# Design review: a minibinder for D-ribose pyranase

The site considered here, on D-ribose pyranase from Actinobacillus pleuropneumoniae serotype 7, is made mostly of loops. It mixes prolines and exposed backbone with polar and charged side chains, so a helical binder has to cover an uneven surface while compensating the polar groups it takes away from water.

Target sequence: MKKTAVLNAQLSGVIASLGHTDGLTICDAGLPIPSEQQCVDLALTKGIPSFLSTLEVVLTELFVERILLAEEIKQANPTIEQQLLEMINKLAQTQGRQIEIEYVVHSEFKQRSNQAKAVVRTGECSPYANVILYSGVPF

Starting 88-residue minibinder: SHYEVYEYFLNEPEKAGENIKKEEIVKKAEKWIIYHYDNAKDNGEEEEFKEILEEILEVLEDIYEEVEEEELKEEVEKAIKKAKEILQ

Computed backbone of the complex, before any changes:
């Protein structure tokens, strides 16, 4: 049995291929994804996997310097925002470096996500449950 | 279609997942409609979304008749108005 947290082969390969400043989007089931963009589609069924469970697993294998969120998450989905930020704060402590948190309006978030190296699609159905993780260097 | 997920949540919120409460889904209904309509326009799926939204509107109207709490009733009414605005 593989002992690392990410067992999905495509996702493992995507994470391994991220260079400094590359973006990885983790998104809900409905975020627009251009047809040419590399997409790891994990959506099994309604709500599975959840956004937060997917994020938790990915963060165990990624050094993160910055994240991007849609501003609208603050009002429309504060429960997911709060739990996401708790995970980010915990990662900042364990990796030994602070993580910059940027908010933009959802229309700009979609444009920035189109420039990400890859997108991980979850089964999440609640609104604005999306984040772009920007890869950092651990030194 | 991924828009079918919202119809499921409105009809069977307890089956959508252990961490999702029925009241939270109802309170988010208007914002869910706005969010997914915006994404549908970017995906070129506006007509597909509207077909699903017609079904969601019927469910919302049923919920409006059943809900007794004024806060939840107000949130459902907001979602009904938004759905009707989009569908006109």
């Amino acid at each position: 049995m593989k002992k690392t947290a990410v067992l999905n082969a495509q996702l493992s390969g995507v994470i391994a291929s991220l260079g400094h400043t590359d973006g990885l989007t983790i998104c809900d089931a409905g975020l627009p994804i251009p047809s040419e963009q590399q997409c790891v589609d994990l959506a099994l069924t309604k709500g599975i996997p959840s956004f937060l469970s997917t994020l938790e697993v990915v963060l165990t294998e990624l050094f993160v310097e910055r994240i991007l969120l849609a501003e609208e998450i603050k009002q429309a989905n504060p429960t997911i925002e709060q739990q996401l930020l708790e995970m980010i704060n915990k990662l900042a402590q364990t990796q030994g470096r602070q993580i910059e948190i940027e908010y933009v309006v959802h229309s700009e978030f979609k444009q920035r996500s189109n420039q990400a190296k890859a997108v991980v699609r979850t089964g999440e159905c609640s609104p604005y449950a999306n984040v772009i993780l920007y890869s950092g260097v651990p030194f | 279609s991924h828009y079918e997920v919202y119809e499921y949540f409105l009809n069977e919120p307890e089956k959508a997942g252990e961490n999702i409460k029925k009241e939270e889904i109802v309170k988010k209904a208007e914002k869910w409609i706005i969010y997914h309509y915006d994404n549908a326009k970017d995906n070129g799926e506006e007509e597909e979304f509207k077909e699903i939204l017609e079904e969601i509107l019927e469910v919302l109207e049923d919920i409006y008749e059943e809900v007794e709490e004024e806060e939840l009733k107000e949130e459902v009414e907001k979602a009904i108005k938004k759905a009707k605005e989009i569908l006109q």

Every structure and binding outcome below is computed, not measured. Each variant is made from the best design so far, the incumbent, and compared with it. Mutations always refer to the binder.

## Side chains along binder helices 1 and 2

The predicted affinity of the Y35Q/D42W/N43V variant comes out behind that of the starting design. Binder helix 2 trades an aromatic ring for an amide at position 35, and polar side chains for hydrophobic ones at 42 and 43. Neither design is placed reliably on the target, so contacts cannot explain the loss.

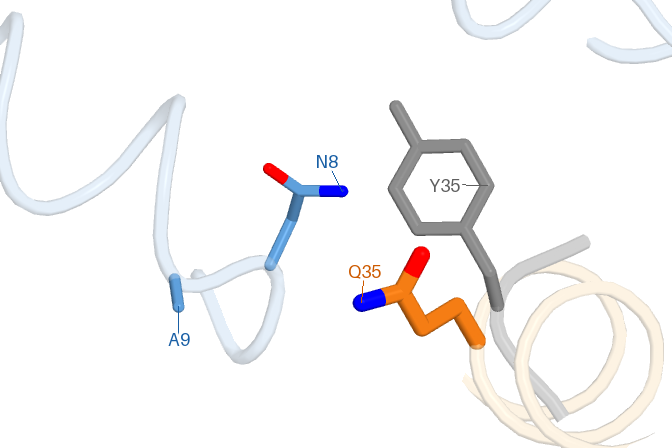
Y35Q near target Asn8 and Ala9, with the old binder laid onto the new pose, the old side chain gray, the new one orange and target residues blue. These views use one predicted model apiece and draw its polar contacts as dashes; some don't hold up in repeat predictions, and the text doesn't count them.

F9I/D42W leaves the binder about as sticky as before in the prediction. It removes a ring from helix 1 and replaces an acid on helix 2 with an indole. The binding mode remains uncertain, and the starting design stays.

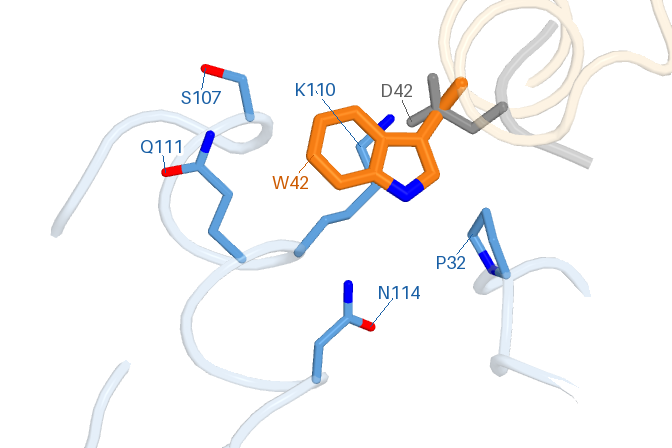
D42W with target Pro32, Ser107, Lys110, Gln111 and Asn114.

K31F/N39D impairs predicted binding and is set aside. Removing a lysine and adding an aspartate makes helix 2 more negative, but without a trustworthy pose the cause is unknown.

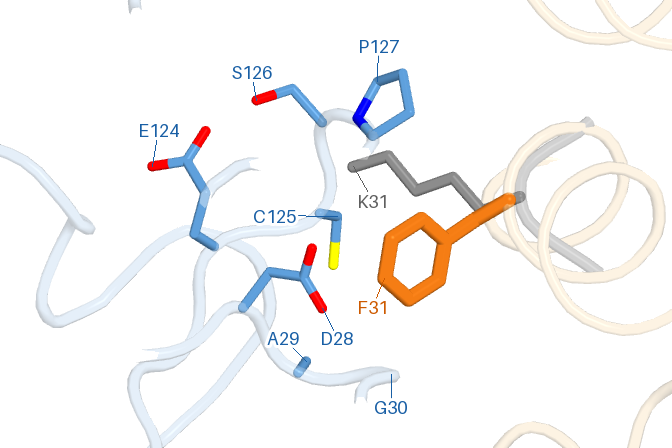
K31F with target Asp28 to Gly30 and Glu124 to Pro127, the old binder laid onto the new pose.

Y8A/N43Y comes out ahead in computed affinity and becomes the incumbent, now with a defined binding mode. Binder Ala8, on helix 1, sits against target Lys46 and Cys125. Binder Tyr43, on helix 2, rests on target Leu31 and Pro32 and hydrogen bonds to the Leu31 backbone. Tyrosine suits such a loop, offering a ring for the proline and a hydroxyl for the backbone, though the gain belongs to the two mutations together.

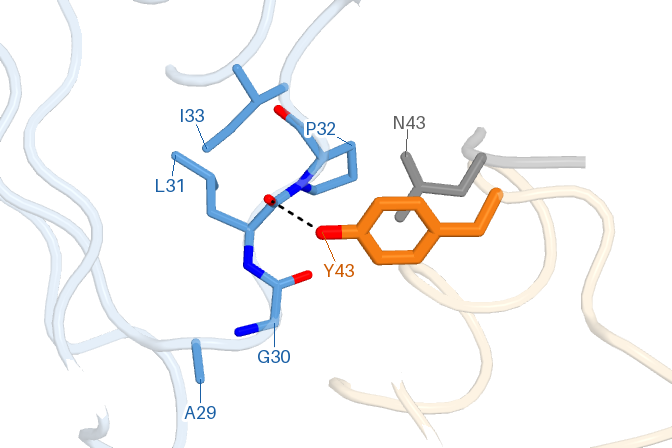
N43Y beside the target loop from Ala29 to Ile33.

## Around target Lys46 and Pro127

E4I makes the modelled binder no more or less sticky. On helix 1, binder Glu4 only grazes target Lys46, whereas isoleucine lies against it. Hydrogen bonds also appear from binder Lys15 to the target Lys46 backbone and from binder Asn39 to target His106. These additions bring no clear benefit, and the mutation is not kept.

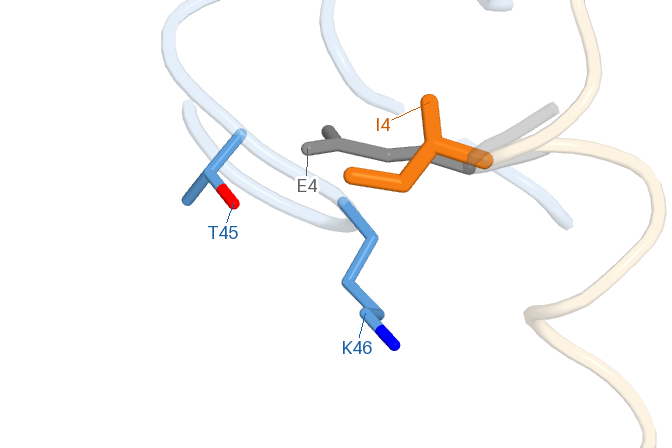
E4I with target Thr45 and Lys46.

K28Q merits a look because it improves predicted binding, and it is carried forward. Binder Lys28, on helix 2, has no consistent partner, while glutamine hydrogen bonds to the backbone of target Ala76 and meets target Pro127. A neutral amide is probably easier to bring against this surface than a charged amine.

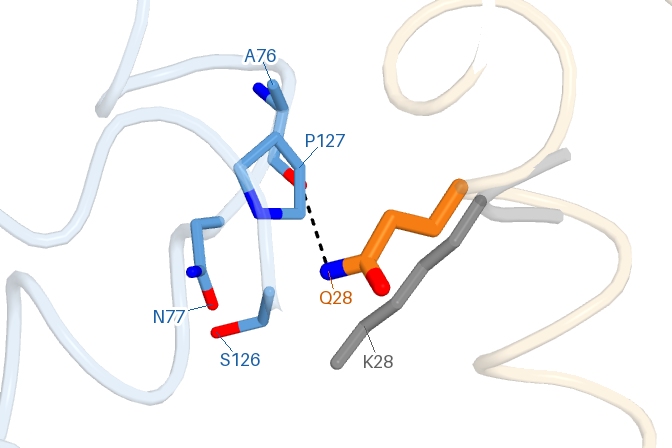
K28Q with target Ala76, Asn77, Ser126 and Pro127.

## Binder helix 2 at target Pro32 and Lys110

The predicted affinity of I34W/N39R/D42Q falls far behind the incumbent's. Beforehand, binder Ile34 just brushes target Tyr128. Binder Asn39 contacts target Gly30 and Pro32, hydrogen bonding to the glycine's backbone, and binder Asp42 touches Pro32 and forms a salt bridge with target Lys110. The variant has no dependable pose. Losing that acid while adding an arginine near the lysine is a plausible cause, although the bulky tryptophan may contribute.

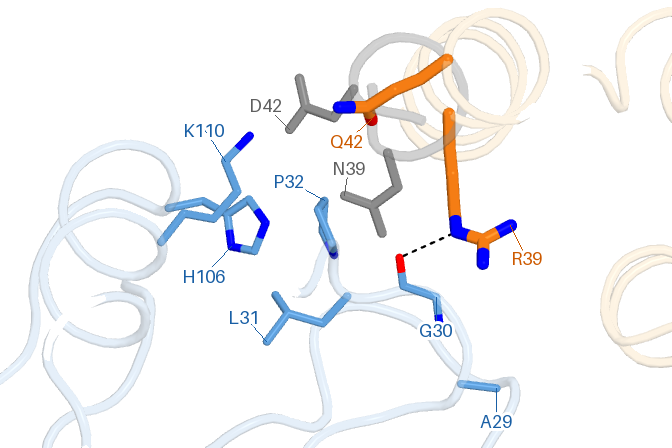
N39R and D42Q with target Ala29 to Pro32, His106 and Lys110.

Y43Q renders the binder less sticky in the prediction. The incumbent's Tyr43 covers target Leu31 and Pro32 and hydrogen bonds to the backbone at Leu31 and Ile33. With glutamine, the binder's placement becomes uncertain. Since glutamine can also form hydrogen bonds, this single mutation suggests that the ring's nonpolar surface matters.

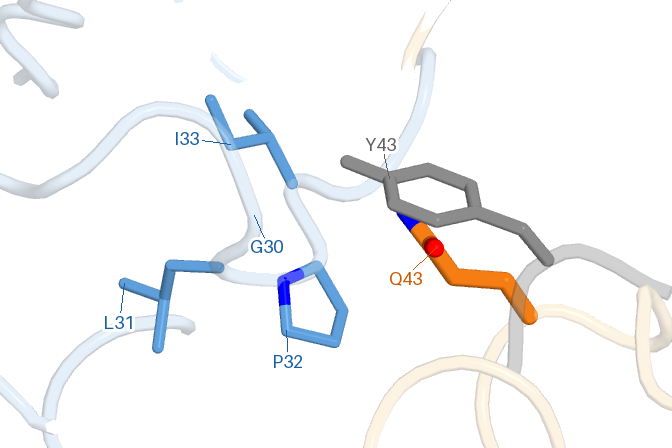
Y43Q beside target Gly30, Leu31, Pro32 and Ile33.

K31E/D42Q/Y43V weakens computed binding, so the incumbent stands. The variant replaces binder Lys31, which leans on target Ala76, along with the acid paired with target Lys110 and the ring over target Pro32. No reliable pose remains. Valine may be too short to stand in for tyrosine, but the three effects cannot be separated.

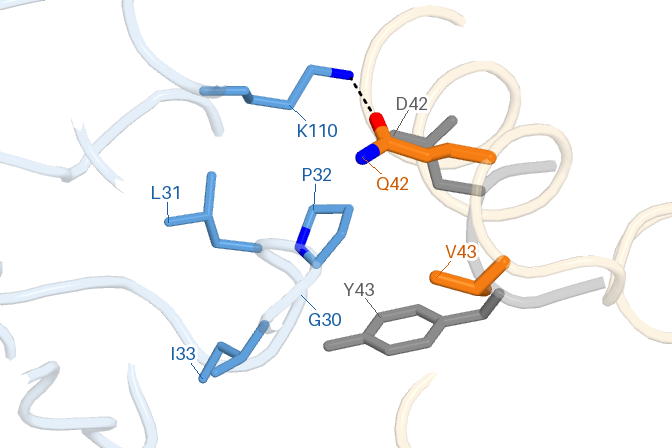
Y43V and D42Q with target Gly30 to Ile33 and Lys110.

## The target loops bearing Cys125 and Pro32

K31G comes out ahead in predicted affinity and joins the incumbent. Where the binder's lysine lies against target Ala76, glycine only skims Ala76, Pro127 and Tyr128, and neighbouring binder Trp32 now settles onto target Pro127. Glycine usually costs helix stability, so the gain may reflect a closer fit once the long side chain is gone.

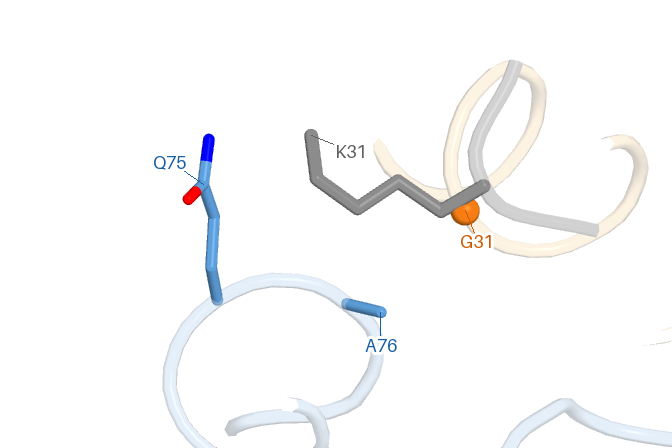
K31G with target Gln75 and Ala76.

A8W/H36Y leaves the modelled binder less sticky and is dropped. Binder Ala8 contacts target Cys125, whereas tryptophan lies on target Lys46. Binder Tyr36, on helix 2, keeps the histidine's hydrogen bond to the Cys125 backbone and also reaches target Gly30. Among other shifts, binder Phe9 gains target Cys125 while binder Gln28 loses target Pro127. The larger rings may disturb the fit, though neither is tested alone.

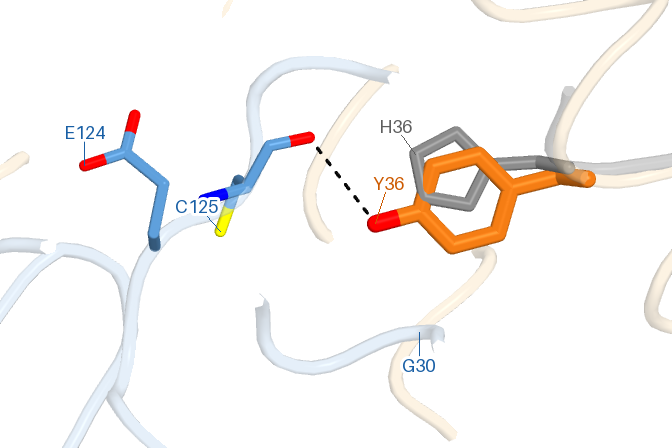
H36Y with target Gly30, Glu124 and Cys125.

Y43L is worth a look because it leaves predicted binding about where it was. Leucine keeps the contact with target Pro32 but gives up both the packing and the backbone hydrogen bond at target Leu31. Taken with Y43Q, this suggests that covering the proline matters more than the hydroxyl, although other contacts move too, including a new hydrogen bond from binder Glu18 to target Ser50. The incumbent retains tyrosine.

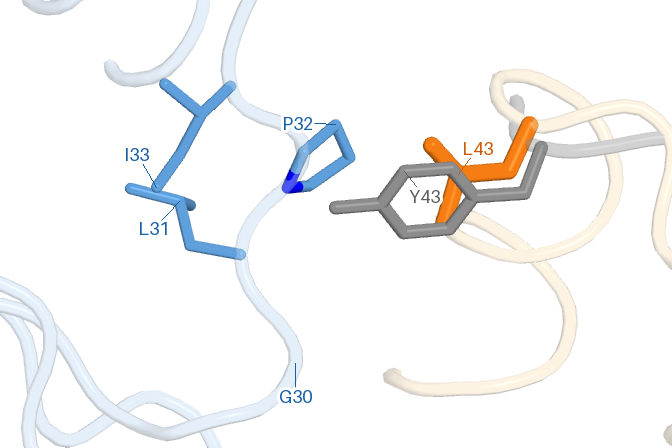
Y43L beside target Gly30 to Ile33.

The computed affinity of Q28W/W32I/H36L comes out far ahead, making it the incumbent. Binder Gln28 by now hydrogen bonds to target Asn77 and touches Pro127. Tryptophan preserves those interactions and also spreads over target Asn77 and Ser126. Binder Ile32 stays on target Pro127, while binder Leu36 has no lasting partner, so the hydrogen bonds from binder Trp32 and His36 to the target Cys125 backbone disappear.

On helix 1, binder Tyr6 gains contact with target Ala29 and a hydrogen bond to the Gly30 backbone, and binder Val5 moves from target Ala29 to Lys46. Redistributing bulk along helix 2 may seat both helices better, but no single mutation can take the credit.

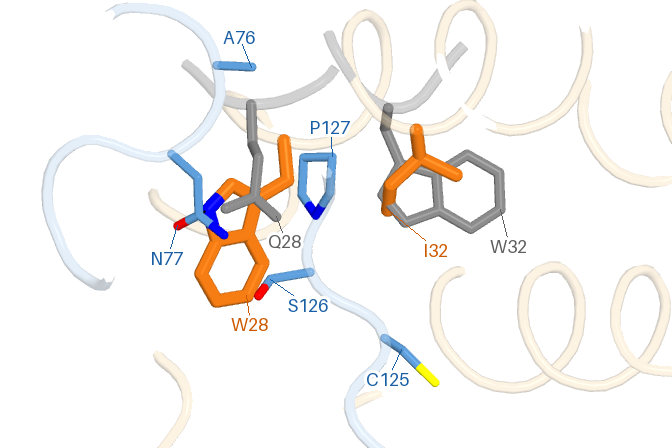
Q28W and W32I with target Ala76, Asn77 and Cys125 to Pro127.

## The start of binder helix 1

E4I, made in this background, renders the binder far less sticky in the prediction and is rejected. Binder Glu4 has no regular partner, and isoleucine again meets target Lys46, but this time the pose shifts. Binder Val5 returns from target Lys46 to Ala29, and binder Tyr6 loses its Ala29 contact and its hydrogen bond to target Gly30. New contacts from binder Ser1 to target Arg121 and binder Glu7 to target Lys46 apparently do not compensate. Because E4I is neutral earlier, the penalty probably comes from disrupting this particular arrangement.

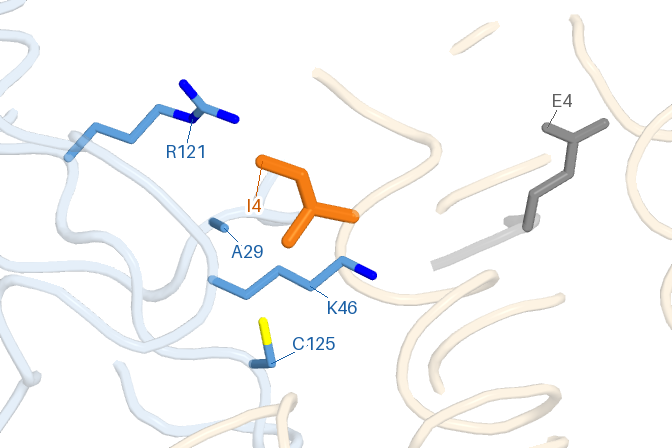
E4I with target Ala29, Lys46, Arg121 and Cys125, the old binder laid onto the new pose.

## The whole interface

The best design carries Y8A/K28W/K31G/W32I/H36L/N43Y. It is predicted to bind far better than the starting design, with a confidently modelled interface.

Final sequence: SHYEVYEAFLNEPEKAGENIKKEEIVKWAEGIIIYLYDNAKDYGEEEEFKEILEEILEVLEDIYEEVEEEELKEEVEKAIKKAKEILQ

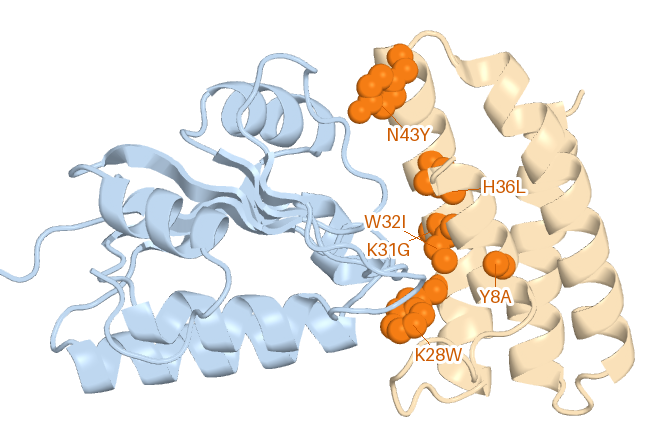
The final complex, with the target pale blue, the binder pale orange and side chains that differ from the start as orange spheres.

The predictions favor nonpolar cover for the target's prolines. At target Pro127, that means binder Trp28 and Ile32, supported as a set with Leu36, and a glycine at binder position 31. At target Pro32, it means tyrosine or leucine at binder position 43.

Polar contacts complete the modelled interface, although their individual value is untested. Binder Tyr35 hydrogen bonds to target Asp28 and Asn130, binder Asn39 and Tyr6 engage the target Gly30 backbone, and binder Asp38 and Asp42 pair with target Lys110. Binder Val5 and Phe9 add nonpolar contact at target Lys46 and Cys125, respectively.

On the binder, the predictions disfavor glutamine at 43 and, in the final arrangement, isoleucine at 4. They also disfavor the tested combinations that enlarge positions 8 and 36 or replace Tyr35, Asn39 or an Asp42 already paired with the target.